The target is a phage tail assembly protein from Pseudomonadota, or possibly one domain of it.

Target sequence: MVAKITKPAGADEDKKDLPAWLKPGDGFVDVVLSRALDLSGSKTTVLRVREVTVDDQLTVEEMKGSEARKEISLFANLCEVSPADIAKLPLRDYARLQASLGVFTD

Starting antibody Fv, with heavy (H:) and light (L:) chains each numbered sequentially: VH: QVQLVQSGPEVKKPGTSMKISCKASGFTFTSYNIQWVRQARGQRLEWIGWINTLTGNTNYAQKFQERVTITRDMSTSTAYMELSSLRSEDTAVYYCAALNLKIRAIDYWGQGTLVTVSS VL: DIQMTQSPSSLSASVGDRVTITCRASQSIDADLNWYQQKPGRAPKLLIYAANLLDSGVPSRFSGSGSGTDFTLTISSLQPEDFATYYCQQILFGPSTFGQGTKLEIK

Structure prediction before any mutation:
Amino acid sequence: MVAKITKPAGADEDKKDLPAWLKPGDGFVDVVLSRALDLSGSKTTVLRVREVTVDDQLTVEEMKGSEARKEISLFANLCEVSPADIAKLPLRDYARLQASLGVFTD
Amino acid sequence: QVQLVQSGPEVKKPGTSMKISCKASGFTFTSYNIQWVRQARGQRLEWIGWINTLTGNTNYAQKFQERVTITRDMSTSTAYMELSSLRSEDTAVYYCAALNLKIRAIDYWGQGTLVTVSS
Amino acid sequence: DIQMTQSPSSLSASVGDRVTITCRASQSIDADLNWYQQKPGRAPKLLIYAANLLDSGVPSRFSGSGSGTDFTLTISSLQPEDFATYYCQQILFGPSTFGQGTKLEIK
């Protein structure tokens, strides 16, 4: 097949401004926390969330436990911190992590 | 093009359950949460709950916590909402809606499903 | 659940008027406030997200402002197609919640 393949015009969020605390990079997104937090003894102001992969989707599907615990474990893996570090985030900062899952679209 | 296509209208008796499907197409399913919102005739929008499509994690409004179950099937890009112990007050149009995670706002709405609960 | 209170519940205005609708949250929601427009018989449509960012294709006569608990939606010069019901939504906390709506009638 030699047909030209083009993506649909205006099909994604390239035209939408992101919140100031969501900072995409190459293969990751930095999530700025609402305040400095102590995560495993380190003062942390930014959590780097790596790009979610097919392996991550399969890992989540294979996990045991509640869906909330699976989500916490996913973020722990993506941010390379402990599940306990994720679990102690303020709810407003956890919501920022949830938003980061949307960054790696076409 | 982005679409959310919902299952057709239902007429139910009080005390039974209903389950609405919402099939998504034209976007990356895991970039969105699927939310469910209802609206009775002439009334306000009422948020029911949402599901994260990647993780399956859910959140429900307190009013519905004991009666609602939201699920999704990633292989078909379809979300479902089941409401049990139906009452006449549950008569409404039920919408599924795609919340764009990175802007945290609803981009797309389904066409709505009328559920009528009558004795 | 966070309570979202809109004011006024309804209003009438003329084409060309400047219209302001307010939304108050029962506790701080930062800037995680969305505005939707709903015309009769149709699903809602996103106007503004993150309190003040216009969605693609929304006319520039719409603007949003506020943070914390007090938010406004402004239409700078009302057009006939702007009659609708307007809803705010907080999205910071689960469960999310909508305001009760503001019905705007054009005279």

All structures and binding changes here are computational predictions, not measurements.

## Step 1: H:D107 and L:D30

H:D107→E/L:D30→W is predicted to be very harmful. In the starting design, H:D107 forms a salt bridge with target K16 (target residues carry no prefix) and lies near the like-charged E13, while L:D30 pairs with R92. Glutamate keeps its charge, but tryptophan cannot form a salt bridge, which may explain the loss. The variant has no reliable pose, so its contacts are unknown.

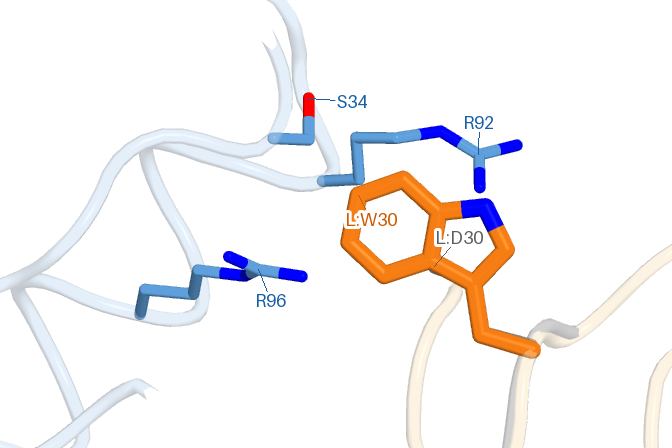
L:D30→W near R92 and R96, overlaid on the earlier pose, with the old side chain gray, the new one orange and target residues blue. Dashes in these pictures mark polar contacts in a single prediction; only those that persist from model to model count as bonds in the text.

## Step 2: H:I103 and L:S28

With H:I103→P/L:S28→A, predicted affinity falls sharply. H:I103 rests against K16, whereas L:S28 only grazes R92. Proline restricts the backbone and could distort CDR-H3, though no dependable model of the complex emerges to show it.

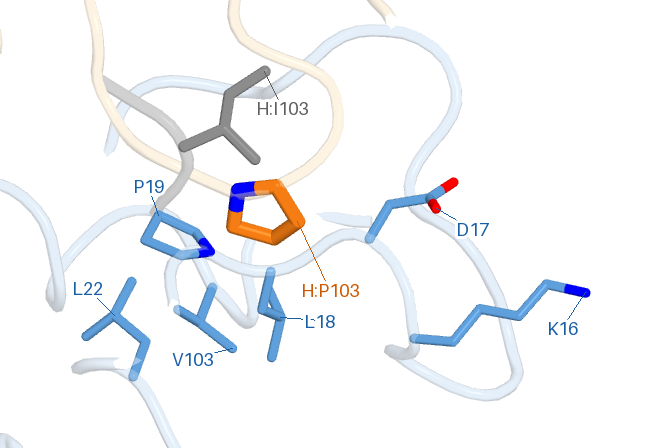
H:I103→P beside K16, D17 and L18.

## Step 3: H:T55, H:N100 and L:Y49

H:T55→S/H:N100→Y/L:Y49→K lowers predicted affinity steeply. H:T55 packs against E71 and hydrogen-bonds to it, H:N100 brushes E13, and the framework residue L:Y49 hydrogen-bonds to the D17 backbone. Serine keeps the hydroxyl but loses a methyl group, and lysine gives up tyrosine's rigid ring. With the pose uncertain, the effects cannot be separated.

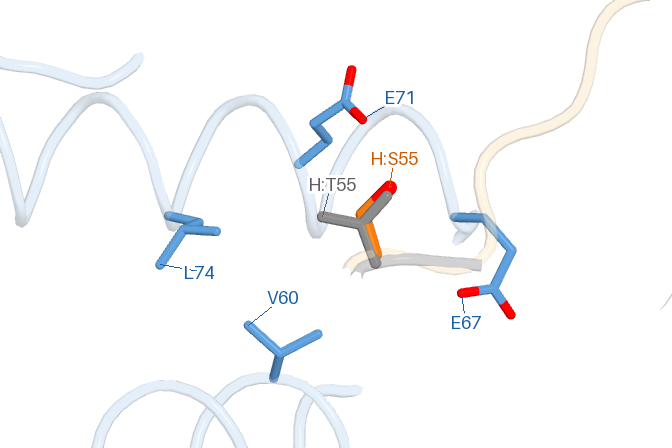
H:T55→S near E67, E71 and L74, overlaid on the earlier pose.

## Step 4: H:K102 and L:Y49

Predicted affinity falls far below that of the current lead with H:K102→S/L:Y49→Q. The long H:K102 side chain lies against L18, G102 and V103, a surface serine is probably too short to cover. Glutamine can donate a hydrogen bond, but may not reach D17 as tyrosine does. The binding geometry is unresolved.

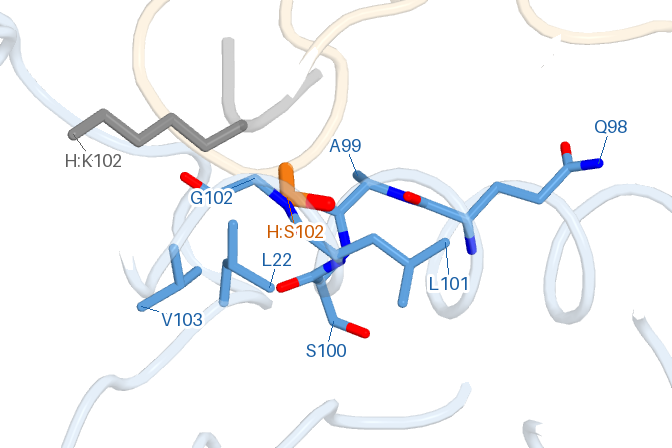
H:K102→S near G102 and V103, overlaid on the earlier pose.

## Step 5: H:T55, H:G56 and H:D107

H:T55→Y/H:G56→E/H:D107→Y is predicted to do severe harm. No trustworthy pose results, but each substitution has a plausible cost. Tyrosine is much bulkier than the threonine that meets E71, glutamate adds negative charge where glycine skims E67, and H:Y107 cannot keep the salt bridge to K16.

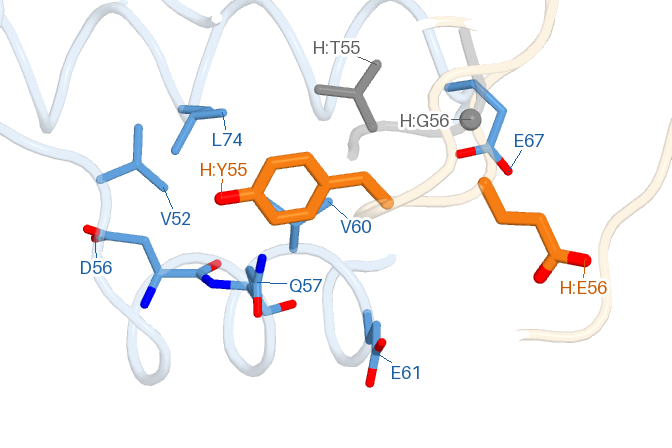
H:T55→Y/H:G56→E near Q57, E61 and E67, overlaid on the earlier pose.

## Step 6: H:N57 and H:L101

H:N57→H/H:L101→T brings a large fall in predicted affinity. H:N57 sits against helical residues E67, A68 and E71, hydrogen-bonding to the A68 backbone and to E71. H:L101 covers target A99, L101 and G102. Histidine may miss the amide's hydrogen-bond geometry, and threonine offers less nonpolar surface, although the variant cannot be placed well enough to check.

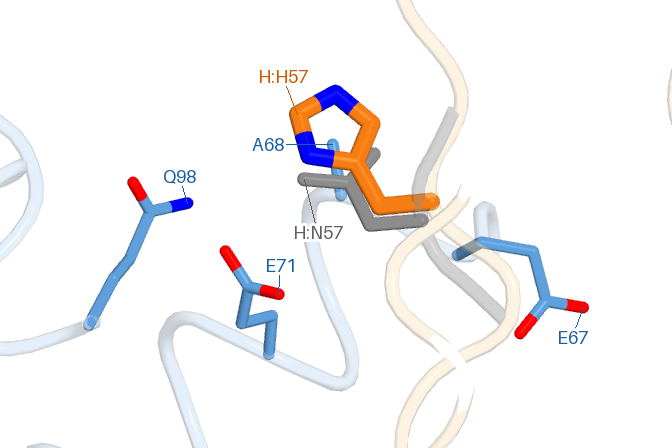
H:N57→H beside E67, A68 and E71.

## Step 7: H:N57, H:R104 and L:L53

The combination H:N57→G/H:R104→Y/L:L53→K is predicted to be strongly harmful and yields no convincing pose. Glycine removes the side chain that bonds to E71. The other substitutions alter the packing of H:R104 against W21 and A99, and of L:L53 against D17. Any attraction between the new lysine and D17 appears insufficient to compensate.

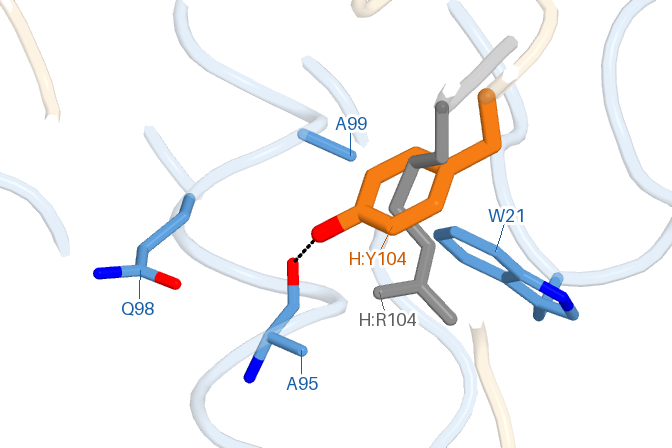
H:R104→Y near W21, A95 and A99.

## Step 8: H:R104 and L:Y49

Predicted affinity drops heavily with H:R104→K/L:Y49→S, again without a settled pose. Lysine preserves charge but lacks arginine's flat guanidinium group, which can suit an aromatic neighbor such as W21. Serine preserves a hydroxyl but probably holds it too far from D17. Keeping one chemical feature need not preserve a contact.

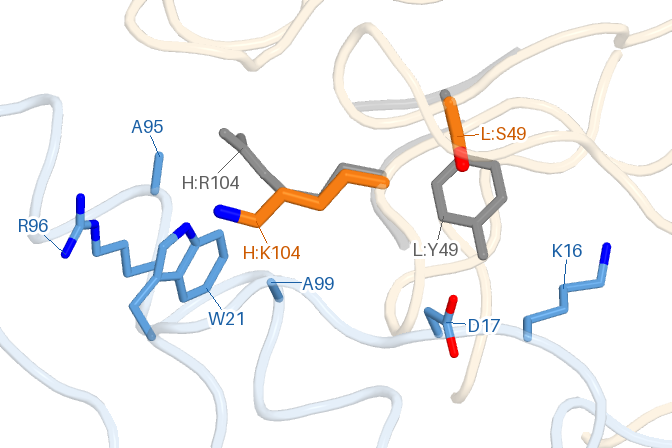
H:R104→K/L:Y49→S near W21, A99 and D17, overlaid on the earlier pose.

## Step 9: H:G56 and L:D30

H:G56→N/L:D30→Y is also predicted to be very harmful, with the complex poorly defined. As in step 1, an aromatic residue replaces the acidic partner of R92, suggesting that this salt bridge matters. However, losing the flexible glycine near E67 could also strain CDR-H2.

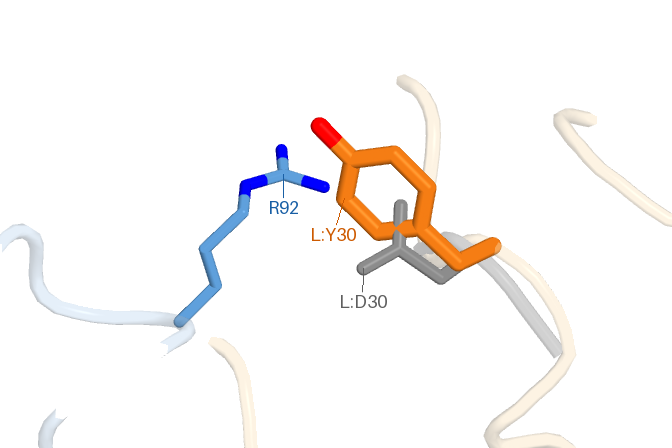
L:D30→Y beside R92, overlaid on the earlier pose.

## Step 10: H:T30, H:L54 and L:L92

For H:T30→Y/H:L54→I/L:L92→D, predicted affinity falls a long way. H:Y30 reaches T105, where threonine only skimmed Q57 and L101, and L:D92 exchanges packing for a salt bridge with R92. But H:I54 leaves leucine's partners, V52 and Q57, for L101, and H:N57 stops packing against E71. The disturbance to CDR-H2 may outweigh the gains. The starting design remains the current lead.

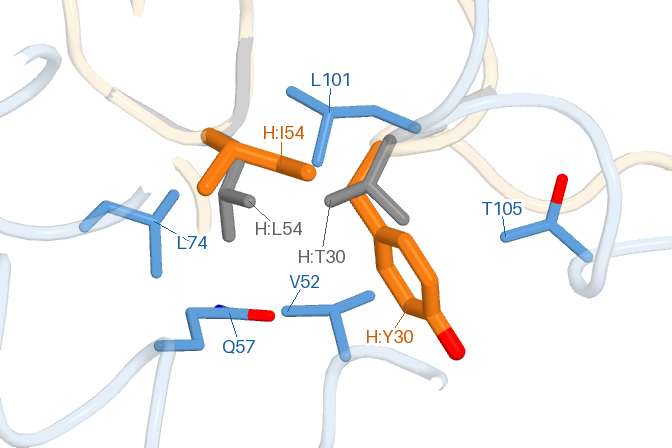
H:T30→Y/H:L54→I among V52, Q57, L101 and T105.

## Step 11: H:S31, H:D107 and L:F93

H:S31→K/H:D107→E/L:F93→Y is predicted to be helpful and becomes the current lead. Packing at H:31 shifts from T105 to G102. H:E107 keeps the K16 salt bridge, here without the close approach to E13, and L:Y93 touches R92 as well as L91. H:K102 also gains a hydrogen bond to the E13 backbone.

No one substitution can take the credit. Still, H:D107→E is tolerated here, which points toward L:D30→W as the problem in step 1.

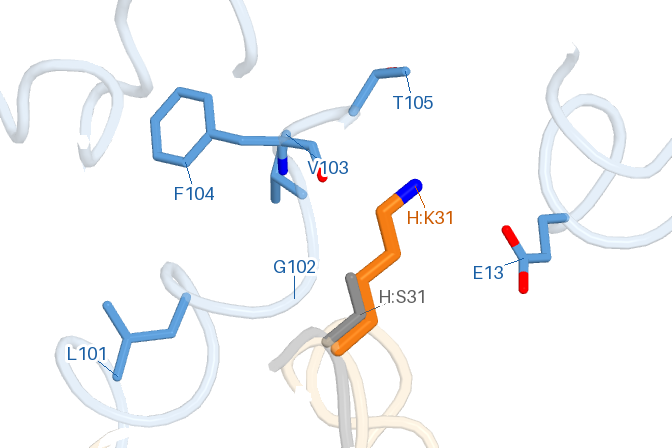
H:S31→K near E13, G102 and T105.

## Step 12: H:N100, H:E107 and L:Y93

Predicted affinity falls with H:N100→R/H:E107→D/L:Y93→G. Arginine turns a glancing contact with E13 into a salt bridge, but also brings positive charge close to K16. Meanwhile H:D107 loses its bridge to K16, glycine gives up the ring's packing against L91 and R92, and H:K31 and H:L101 lose some packing. The new charge pair seems too small a return for these losses.

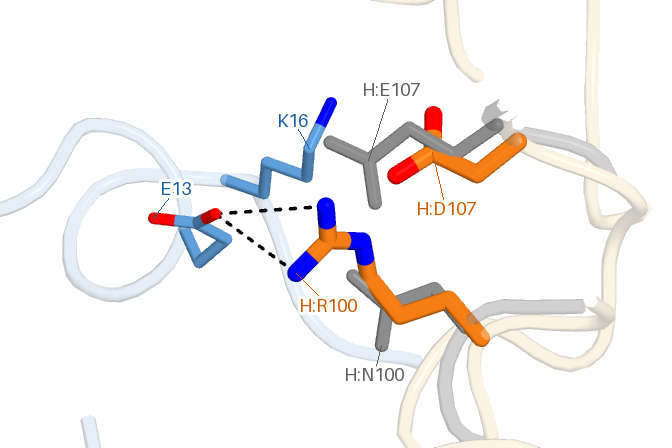
H:N100→R/H:E107→D beside E13 and K16.

## Step 13: H:N33, H:N52 and H:L54

With H:N33→S/H:N52→I/H:L54→F, predicted affinity rises, and all three substitutions are kept. H:I52 packs against Q98, whereas asparagine only grazed E71 and L101. H:F54 contacts V52, Q57 and L74, where the current lead's leucine met Q57 and L101. Neither residue at H:33 touches the target consistently. Fuller nonpolar packing by CDR-H2 is the likely benefit, despite H:L101 losing contact with G102.

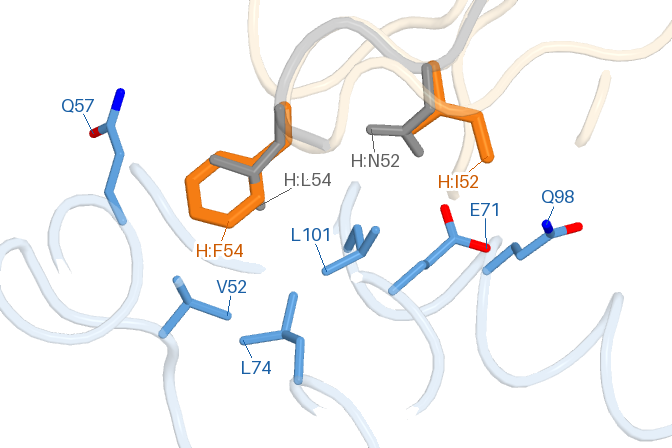
H:N52→I/H:L54→F among V52, Q57, L74 and Q98.

## Step 14: H:T55 and L:L92

H:T55→Y/L:L92→D is predicted to be highly harmful. Tyrosine still touches E71 but loses threonine's hydrogen bond. Its neighbors suffer too: H:F54 loses V52 and L74, and H:N57 loses its packing against A68, suggesting that the bulky ring displaces the loop. As in step 10, L:D92 forms a salt bridge with R92 without rescuing the design.

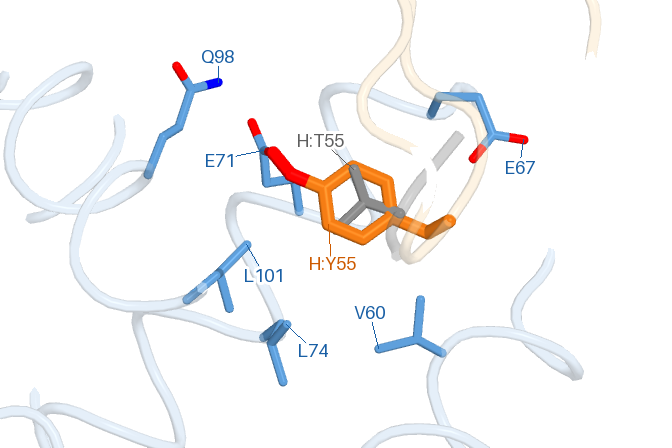
H:T55→Y near E67, E71 and L74.

## Step 15: H:N57, L:S28 and L:Y93

H:N57→D/L:S28→H/L:Y93→R reduces predicted affinity. Aspartate keeps asparagine's packing against E67, A68 and E71, but replaces the hydrogen bond to E71 with a like-charge encounter. L:R93 retains contact with L91 and loses R92. The backbone of L:H28 gains a hydrogen bond to R92, apparently too little to offset these costs.

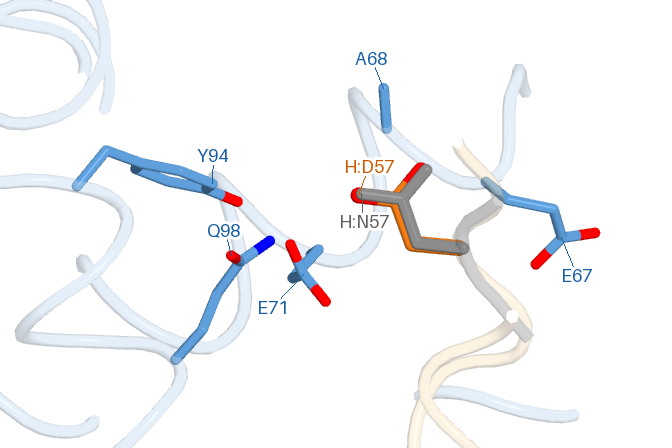
H:N57→D beside E67, A68 and E71.

## Step 16: H:T53 and L:I91

H:T53→A/L:I91→V raises predicted affinity, giving a new current lead. Neither position contacts the target steadily before or after, and H:N57 even loses its packing against E67. The contacts do not explain the gain, though smaller side chains might let CDR-H2 or CDR-L3 settle more favorably.

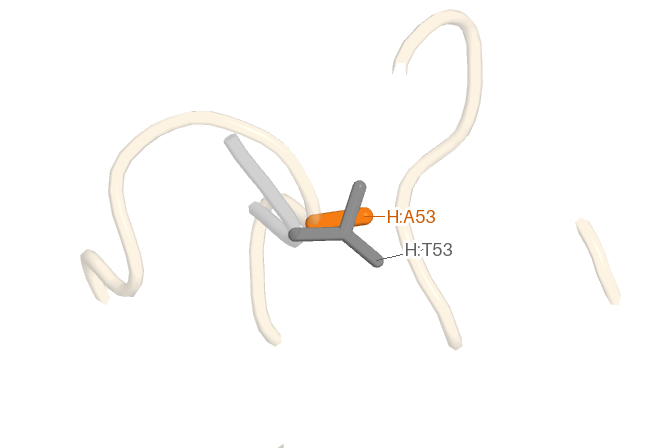
H:T53→A, with no target residue close enough to be drawn.

## Step 17: H:I103 and L:Y93

H:I103→Y/L:Y93→F is predicted to be harmless but brings no clear gain, so it is not carried forward. H:Y103 extends isoleucine's contact with K16 to D17 and L18, and L:F93 keeps both L91 and R92. Nearby, L:Y49 gains packing against K16 and H:R104 trades A99 for A95, but H:K102 loses a salt bridge with D14. The changes appear to cancel.

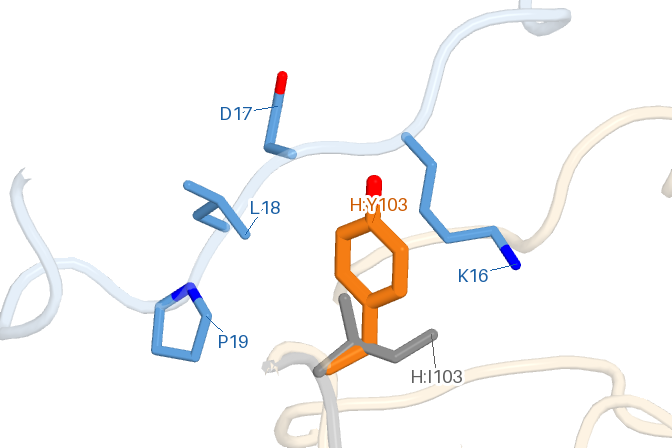
H:I103→Y beside K16, D17 and L18.

## What the predictions favor

The best design comes from step 16 and has much higher predicted affinity than the start, with a confidently modelled interface. It carries H:S31→K/H:N33→S/H:N52→I/H:T53→A/H:L54→F/H:D107→E/L:I91→V/L:F93→Y.

Final sequence: VH: QVQLVQSGPEVKKPGTSMKISCKASGFTFTKYSIQWVRQARGQRLEWIGWIIAFTGNTNYAQKFQERVTITRDMSTSTAYMELSSLRSEDTAVYYCAALNLKIRAIEYWGQGTLVTVSS VL: DIQMTQSPSSLSASVGDRVTITCRASQSIDADLNWYQQKPGRAPKLLIYAANLLDSGVPSRFSGSGSGTDFTLTISSLQPEDFATYYCQQVLYGPSTFGQGTKLEIK

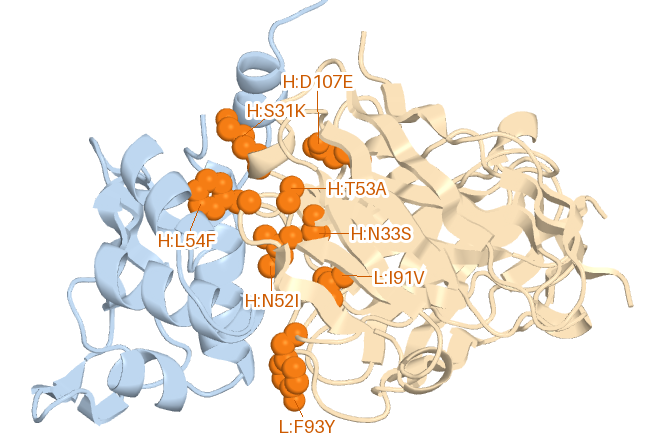
The final complex, with the target pale blue, the binder pale orange and the side chains that differ from the start as orange spheres.

Because every step combines substitutions, the preferences at single positions are inferences. In CDR-H2, the predictions favor nonpolar side chains beside compact polar ones. H:I52 packs against Q98 and H:F54 against V52, Q57 and L74, while H:T55 and H:N57 hydrogen-bond to E71.

In CDR-H3, they favor keeping H:L101 against A99 and L101, the long H:K102 along L18, G102 and V103, and H:R104 against W21. H:103 accepts isoleucine or tyrosine beside K16. On the light chain, L:Y49 reaches the D17 backbone, L:L92 rests against R92, and either tyrosine or phenylalanine at L:93 covers L91 and R92.

Complementary charges complete the modelled interface. H:K31 pairs with E13 and D106 in the final model, next to hydrogen bonds between H:T30 and T105, and H:K102 pairs with D14. H:E107 and L:D55 meet K16, although H:E107 again lies near E13, and L:D30 meets R92.

The predictions argue against bulk at H:55, acidic residues near E67 and E71, proline at H:103, aromatic residues at L:30, and replacing H:G56, H:N57 or L:Y49. They also give no support to adding a salt bridge, as with H:R100 or L:D92, in a design that gives up established packing and hydrogen bonds.